# A Minibinder on the Strands of an MSP Domain

One arginine stood out on our target, an MSP domain-containing protein from a Chloroflexota bacterium: the starting binder, 63 residues long, met it with acidic and greasy side chains alike. The structures and outcomes that follow came from a model, so they are plausible predictions that no measurement has confirmed.

Our target: MSAPRLDIEPLGVAKRDGEGWRTTWRIANAEPDAVRVVGAVAPHSQFRGEVSVDREIRAKSSTQLSLVVRTDGVAGGEIENAFVILVVQHGVDRWRILARLRVPLDADARPRPRVEAVTAQRVGFSGEL

Our starting binder: NKIKILSIETFAELISPLLLIAASLPPKIAEEFEKELKELKDKNIRDEKEVDKIMDRILKQFQ

Co-folded model of the target and the binder:
């Protein structure tokens, strides 16, 4: 019933990928059992992207996840209240992990996201909901 | 009973980021979802499934 303890942090520097930016995220599983990441979404209109994955993170282990985002903003500016939302399976429960971001844009308008808060929301139920 | 009711604290902690996510959408869409979330908050509807339904609809705007 408890939310899975996951740490989420940006890793490295975002790299140009077509008309967007490839961001890399380290996701660390602090639980004593495995957690499965099935997707990530960034819904903010100025920091937007989505990916489907199927990635198991063993107990007390970590993985890396790439997410291509399209940004909208001026170099040197900042996007506030952007999000990366992970969809994860932990046992029979499914969760959204809501990572709220502040996203400075550097001189090349490259996003430099920083995680400010993480909230967990239990979603759906096992079976056919 | 099958209805899962969120604690007052958990509901408050969840509604805030959801409002921020809704506000980050294009204006016409943002207004709609902000109204729905505010209504949920004002009526203190702490039903876990109702919160999930609204968020699911918000996220489907990106597909």
């Amino acid at each position: 019933m408890s939310a899975p303890r996951l740490d989420i942090e940006p890793l490295g520097v975002a790299k140009r990928d077509g008309e967007g930016w490839r961001t890399t995220w380290r996701i660390a599983n602090a639980e004593p059992d495995a957690v499965r990441v099935v997707g990530a979404v960034a819904p903010h209109s100025q920091f937007r992207g989505e990916v489907s994955v199927d990635r198991e993170i063993r107990a007390k282990s970590s993985t890396q996840l790439s997410l291509v985002v399209r940004t909208d903003g001026v170099a040197g500016g900042e996007i506030e209240n952007a999000f990366v939302i992970l969809v994860v399976q932990h046992g029979v429960d499914r969760w959204r992990i809501l990572a709220r971001l502040r996203v400075p844009l550097d001189a090349d308008a490259r996003p430099r996201p920083r995680v400010e808060a993480v909230t967990a929301q239990r979603v759906g139920f096992s079976g056919e909901l | 009973n099958k209805i899962k009711i969120l604690s007052i604290e958990t509901f408050a902690e969840l509604i805030s980021p959801l409002l921020l996510i809704a506000a980050s959408l294009p204006p016409k869409i943002a207004e709609e979802f902000e109204k729905e979330l505010k209504e949920l908050k004002d009526k203190n509807i702490r039903d876990e499934k109702e919160v999930d339904k609204i968020m699911d609809r918000i996220l489907k705007q990106f597909q």

That arginine, the target's Arg96, lay with Arg122 beneath the binder's third helix, while the first helix covered the target's Phe83. Each trial altered the best design so far, which I'll call the template.

## The two contact helices

Trial 1, I21V, shortened an isoleucine that rested on the target's Phe83. Per the model, it probably lowered affinity a great deal. No reliable bound arrangement emerged, which suggests that valine, one carbon smaller, covered the ring too poorly.

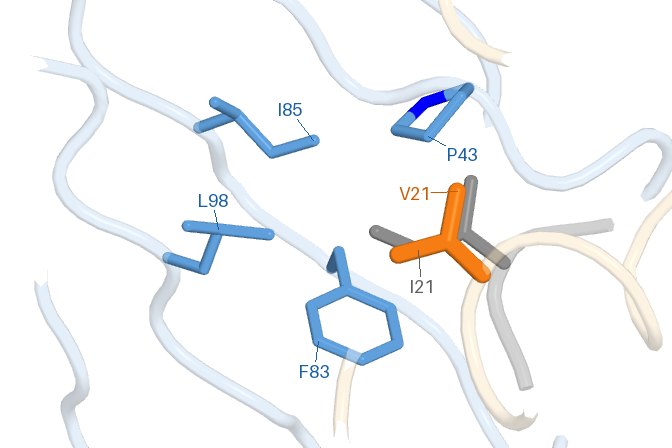
I21V, with the old side chain gray, the new one orange, and target residues Pro43, Phe83, Ile85 and Leu98 blue. The close-ups each come from a single predicted structure, whose polar contacts are dashed; the discussion ignores those that don't recur across predictions.

Trial 2, E48Q, changed a glutamate that formed a salt bridge with the target's Arg122. It seemed to diminish predicted affinity sharply, and the binder could not be placed with confidence. Glutamine keeps the shape without the charge, so the charge probably mattered.

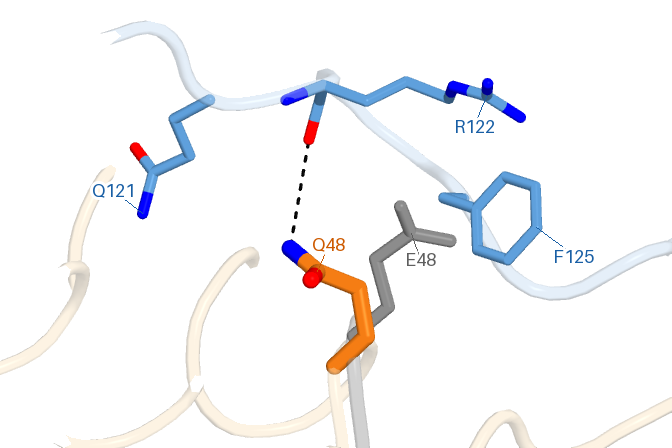
E48Q beside the target's Gln121, Arg122 and Phe125.

Trial 3 was L20I/S24Q. The leucine lay against the target's Asn81 and Phe83, while the serine touched His44 and hydrogen-bonded to Ser45. The variant's modelled grip was about as tight as before, and the template stayed. Isoleucine kept the same partners, and glutamine, still against His44, traded the Ser45 bonds for one to Asn81's backbone, perhaps an even exchange.

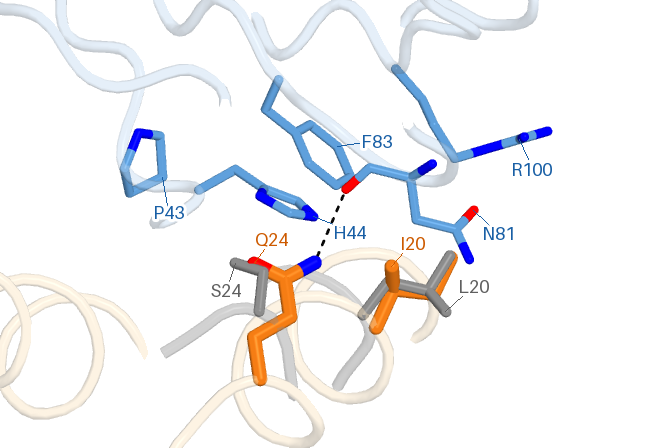
L20I/S24Q with the target's His44, Asn81 and Phe83.

Trial 4, D56E, lengthened an aspartate paired with the target's Arg96. Relative to the template, it was predicted to strongly disfavor complex formation. No dependable complex appeared, but since the charge was retained, the likelier problem was reach or flexibility.

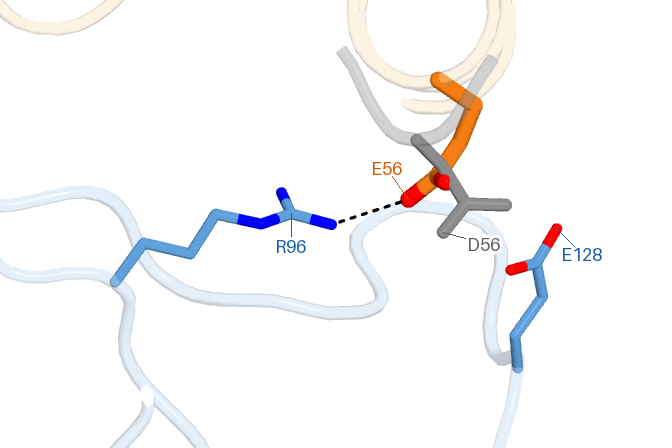
D56E near the target's Arg96 and Glu128.

Trial 5, L14I, reshaped a leucine lying against the target's Gln121. It greatly weakened the computed association. Isoleucine only grazed the target's Ala120 and Gln121, and the binder's Pro17 came away from target residues Leu98 and Thr119. Branching nearer the backbone may have unseated this stretch of helix.

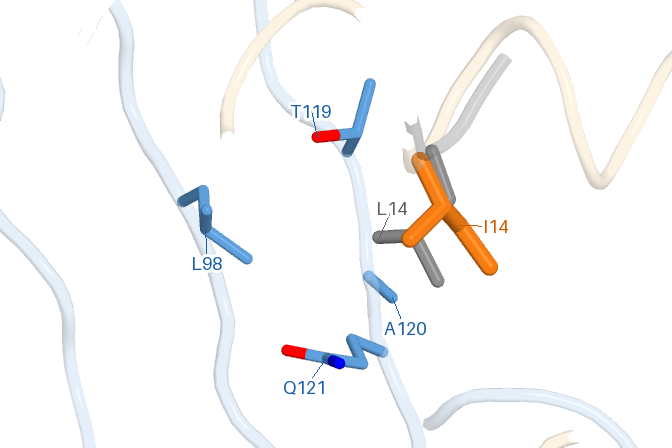
L14I with the target's Leu98, Thr119, Ala120 and Gln121.

## Along the third helix

Trial 6 combined I21V/D52M/F62H. On the target, the isoleucine covered Phe83, the phenylalanine met Pro43 and Arg48, and the aspartate paired with Arg96, touched Val123 and hydrogen-bonded to Gly124's backbone. With these in place, the binder was expected to bind far worse. Its position was uncertain, and because I21V had been damaging alone, we learned little about the other mutations.

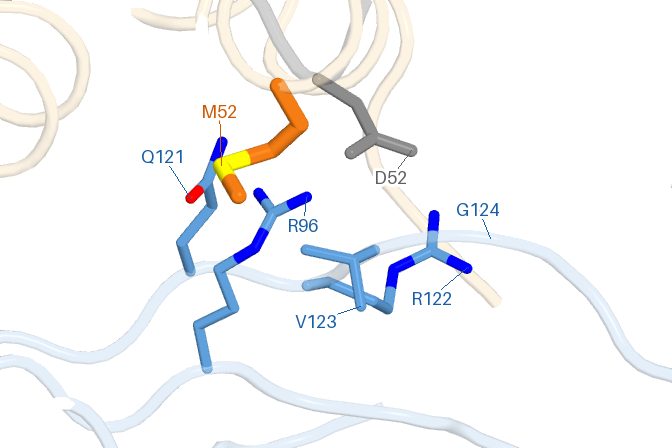
D52M with the target's Arg96, Val123 and Gly124.

Trial 7, D52M/F62M, replaced that same aspartate and phenylalanine but spared the isoleucine. According to the model, affinity probably fell steeply. No trustworthy placement was found. Losing the salt bridge to the target's Arg96 is a reasonable explanation, although an aromatic ring disappeared at the same time.

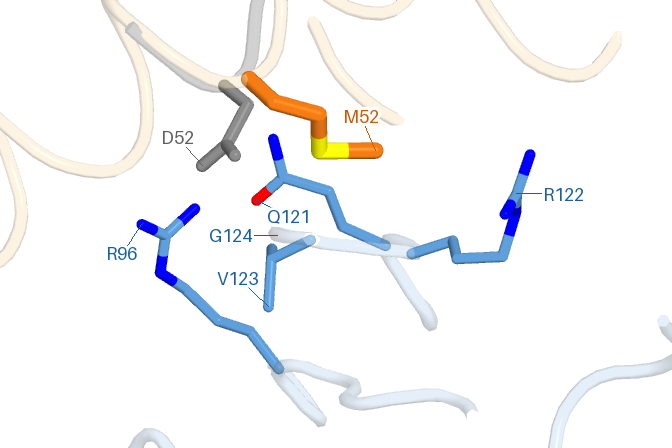
D52M beside the target's Arg96 and its Gln121 to Gly124 segment.

Trial 8, K4E/L59H, reversed a positive charge near the target's Arg122 and replaced a leucine nestled against its Pro43 and Arg96. The pair seemed to cut predicted affinity severely, leaving the complex ill defined. Relieving charge repulsion ought to help, so I suspect the polar histidine in a greasy spot, though neither mutation was tested alone.

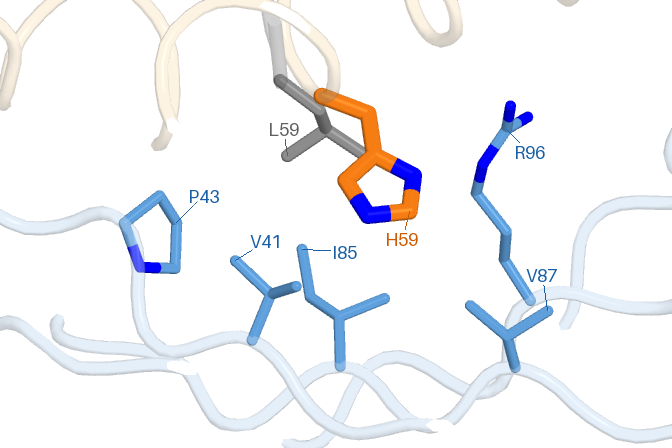
L59H among the target's Pro43, Ile85, Val87 and Arg96.

Trial 9, E48L/K49Y/M55A, altered the partners of the target's Arg122, Phe125 and Arg96, respectively. The modelled grip was far looser than before, with no convincing fit. Removing the acid might have sufficed, as in trial 2, but the other changes could have contributed.

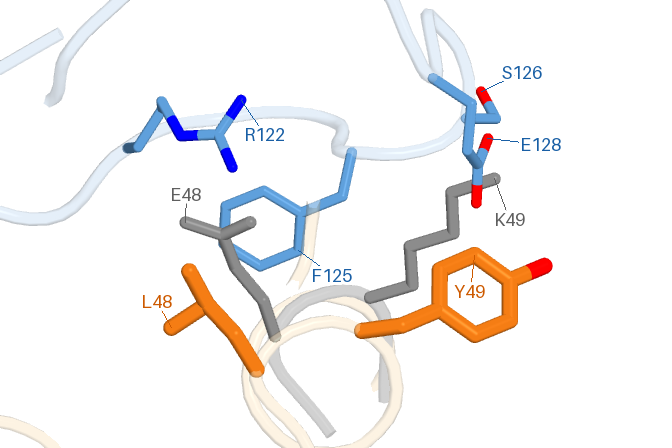
E48L/K49Y near the target's Arg122 and Phe125.

## The chain ends and the helix faces

Trial 10, K2P, replaced a lysine with no lasting hold on the target. In the prediction, it seemed to favor complex formation, and it became the template. The proline's backbone hydrogen-bonded to the target's Arg122, while binder residues Asn1, Ile3 and Phe62 reached the target's Asp93, Phe125 and His44, respectively. Proline restricts backbone motion, so it may have steadied this end of the chain.

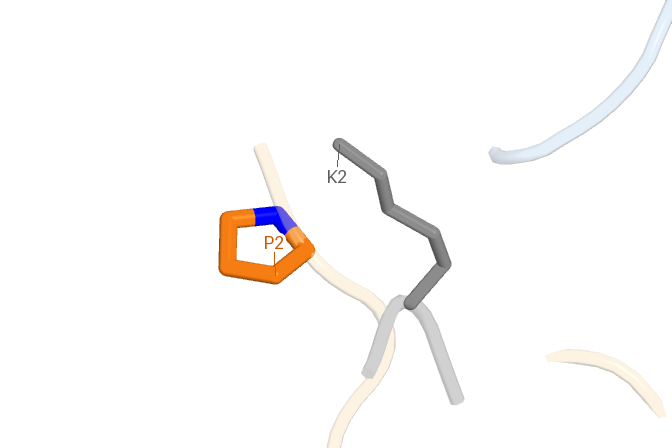
K2P, with no target residue near enough to be drawn.

Trial 11 was E13D/I21Y/V51A. The isoleucine sat on the target's Pro43 and Phe83, while the glutamate and valine merely brushed its Thr119 and Gln121. Relative to the template, the computed association weakened greatly. The binder shifted and lost its new N-terminal contacts. On the target, tyrosine moved to His44, alanine still brushed Gln121, and aspartate found no steady partner. Perhaps the ring was too bulky for isoleucine's seat.

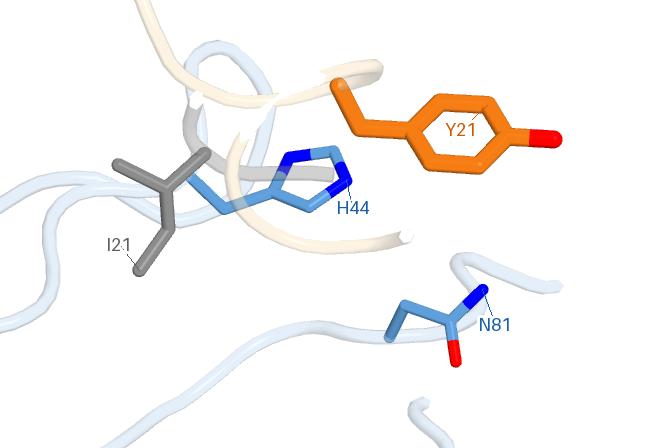
I21Y with the target's His44 and Asn81.

Trial 12, E13R/L20F/S24D, changed the glutamate near the target's Thr119, the leucine on its Asn81 and Phe83, and the serine at its His44 and Ser45. The resulting binder was predicted to bind much worse. Arginine still only skimmed Thr119, phenylalanine additionally reached the target's Arg100, and aspartate hydrogen-bonded to Ser45. Yet the binder moved and its N-terminal contacts vanished, so the local gains may have cost it the overall fit.

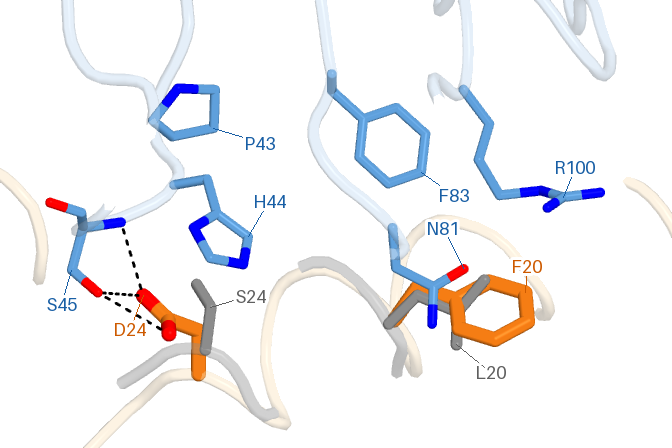
L20F/S24D with the target's His44, Ser45, Phe83 and Arg100.

Trial 13, E48A, trimmed the glutamate that paired with the target's Arg122 and now also leaned on Phe125. Per the model, it probably reduced affinity drastically. Alanine still touched Phe125, but the salt bridge went, the binder shifted and the N-terminal contacts were lost. Once again, the charge appeared to be an anchor.

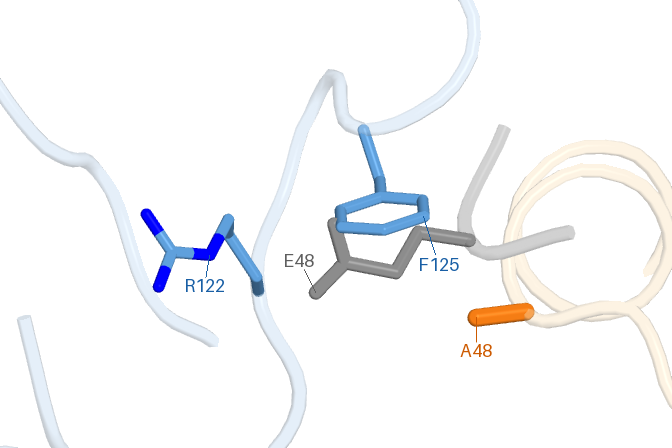
E48A beside the target's Arg122 and Phe125.

Trial 14, L25S/Q63W, changed a loop leucine with no steady target partner and the terminal glutamine, which skimmed the target's Arg48 and Glu50. It seemed to diminish computed affinity greatly. Serine grazed Arg48 and tryptophan settled on the target's Val41, but the N-terminal contacts disappeared. The new contacts don't explain that loss.

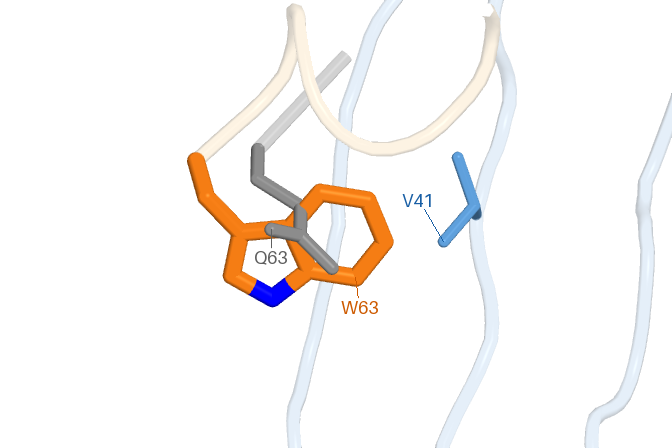
Q63W with the target's Val41.

## The rim and centre of the site

Trial 15, S16L/P17S, replaced a serine with no regular target contact and a proline lying on the target's Phe83 and Leu98. The variant's predicted grip was tighter than before, and both mutations joined K2P in the template. The new serine kept Phe83, and the binder's Ser24 gained a hydrogen bond to the target's Ser45 backbone, although binder Ile3 left target Phe125. Removing a proline and adding a helix-friendly leucine may have made the first helix more regular.

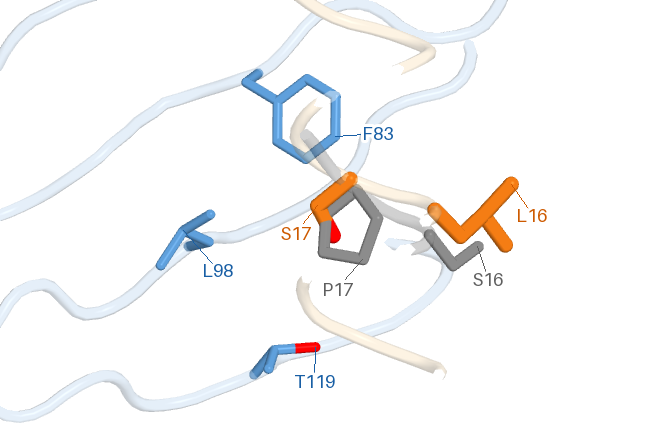
S16L/P17S near the target's Phe83, Leu98 and Thr119.

Trial 16 was L18M/K49D/E50K, where only the old lysine had a steady partner, the target's Phe125. Relative to the template, the set seemed to favor complex formation in the model, and it was carried forward. None of the new side chains held the target. The binder's Leu59 gained the target's Ile85, while binder residues Glu48 and Asp52 left Phe125. A subtle reseating is possible, but the contacts offer no clear explanation.

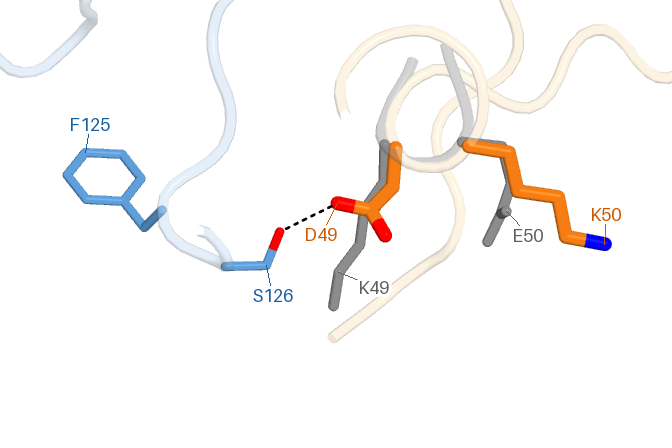
K49D/E50K near the target's Phe125 and Ser126.

Trial 17, I21Q/D56N, changed the isoleucine on the target's Pro43 and Phe83 and an aspartate that by now scarcely reached its Arg96. It weakened the predicted association by a wide margin. Glutamine hydrogen-bonded to the target's Asn81 and asparagine to Arg96, but the binder slid, bringing its Ile3 onto the target and pulling its Leu14 away. The new polar bonds probably could not replace the lost hydrophobic packing.

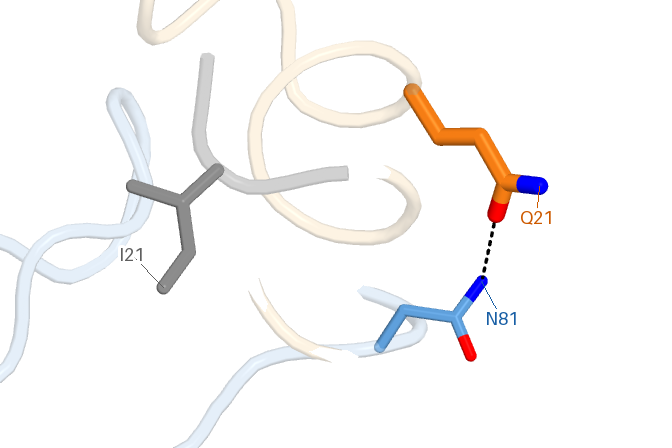
I21Q with the target's Asn81.

Trial 18, E48D/D56N/F62Y, altered the glutamate paired with the target's Arg122, the aspartate near its Arg96, and the phenylalanine against its Pro43, His44 and Arg48. With these in place, the modelled binder plausibly bound worse, and the template stayed. Aspartate kept the salt bridge, asparagine hydrogen-bonded to Arg96, and tyrosine added a bond to Pro43's backbone. However, the binder's Leu59 lost the target's Ile85, which may have outweighed those gains.

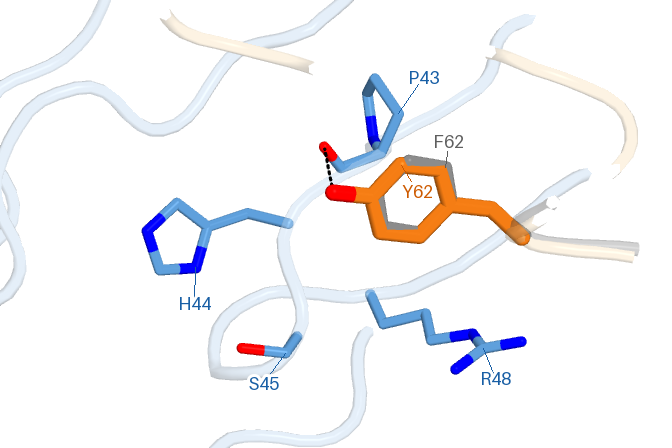
F62Y with the target's Pro43, His44, Ser45 and Arg48.

## The whole interface

The best design came from trial 16, carried K2P/S16L/P17S/L18M/K49D/E50K, and was predicted to bind far better than the start.

Its sequence: NPIKILSIETFAELILSMLLIAASLPPKIAEEFEKELKELKDKNIRDEDKVDKIMDRILKQFQ

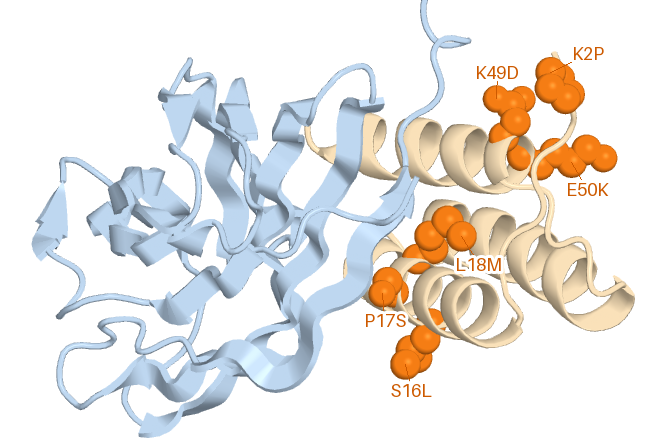
The final complex, with the target pale blue, the binder pale orange and side chains that differ from the start as orange spheres.

So what did this target want? On the first helix, the predictions favored closely fitted aliphatic side chains: binder Ile21 over the target's Pro43 and Phe83, and binder Leu14 against its Thr119 and Gln121. Positions 20 and 24 tolerated isoleucine and glutamine together.

On the third helix, they favored acids facing the target's arginines, most clearly binder Glu48 at Arg122 and, less certainly, Asp52 at Arg96, with aspartate preferred over glutamate at position 56. The binder's Met55, Leu59 and Phe62 supplied hydrophobic packing, though none was tested alone.

The predicted gains came from the margins, through proline at position 2 and grouped changes that included removing proline from the first helix. The model argued against neutralizing Glu48, resizing Ile21, moving the branch of Leu14, or trading snug packing for extra hydrogen bonds.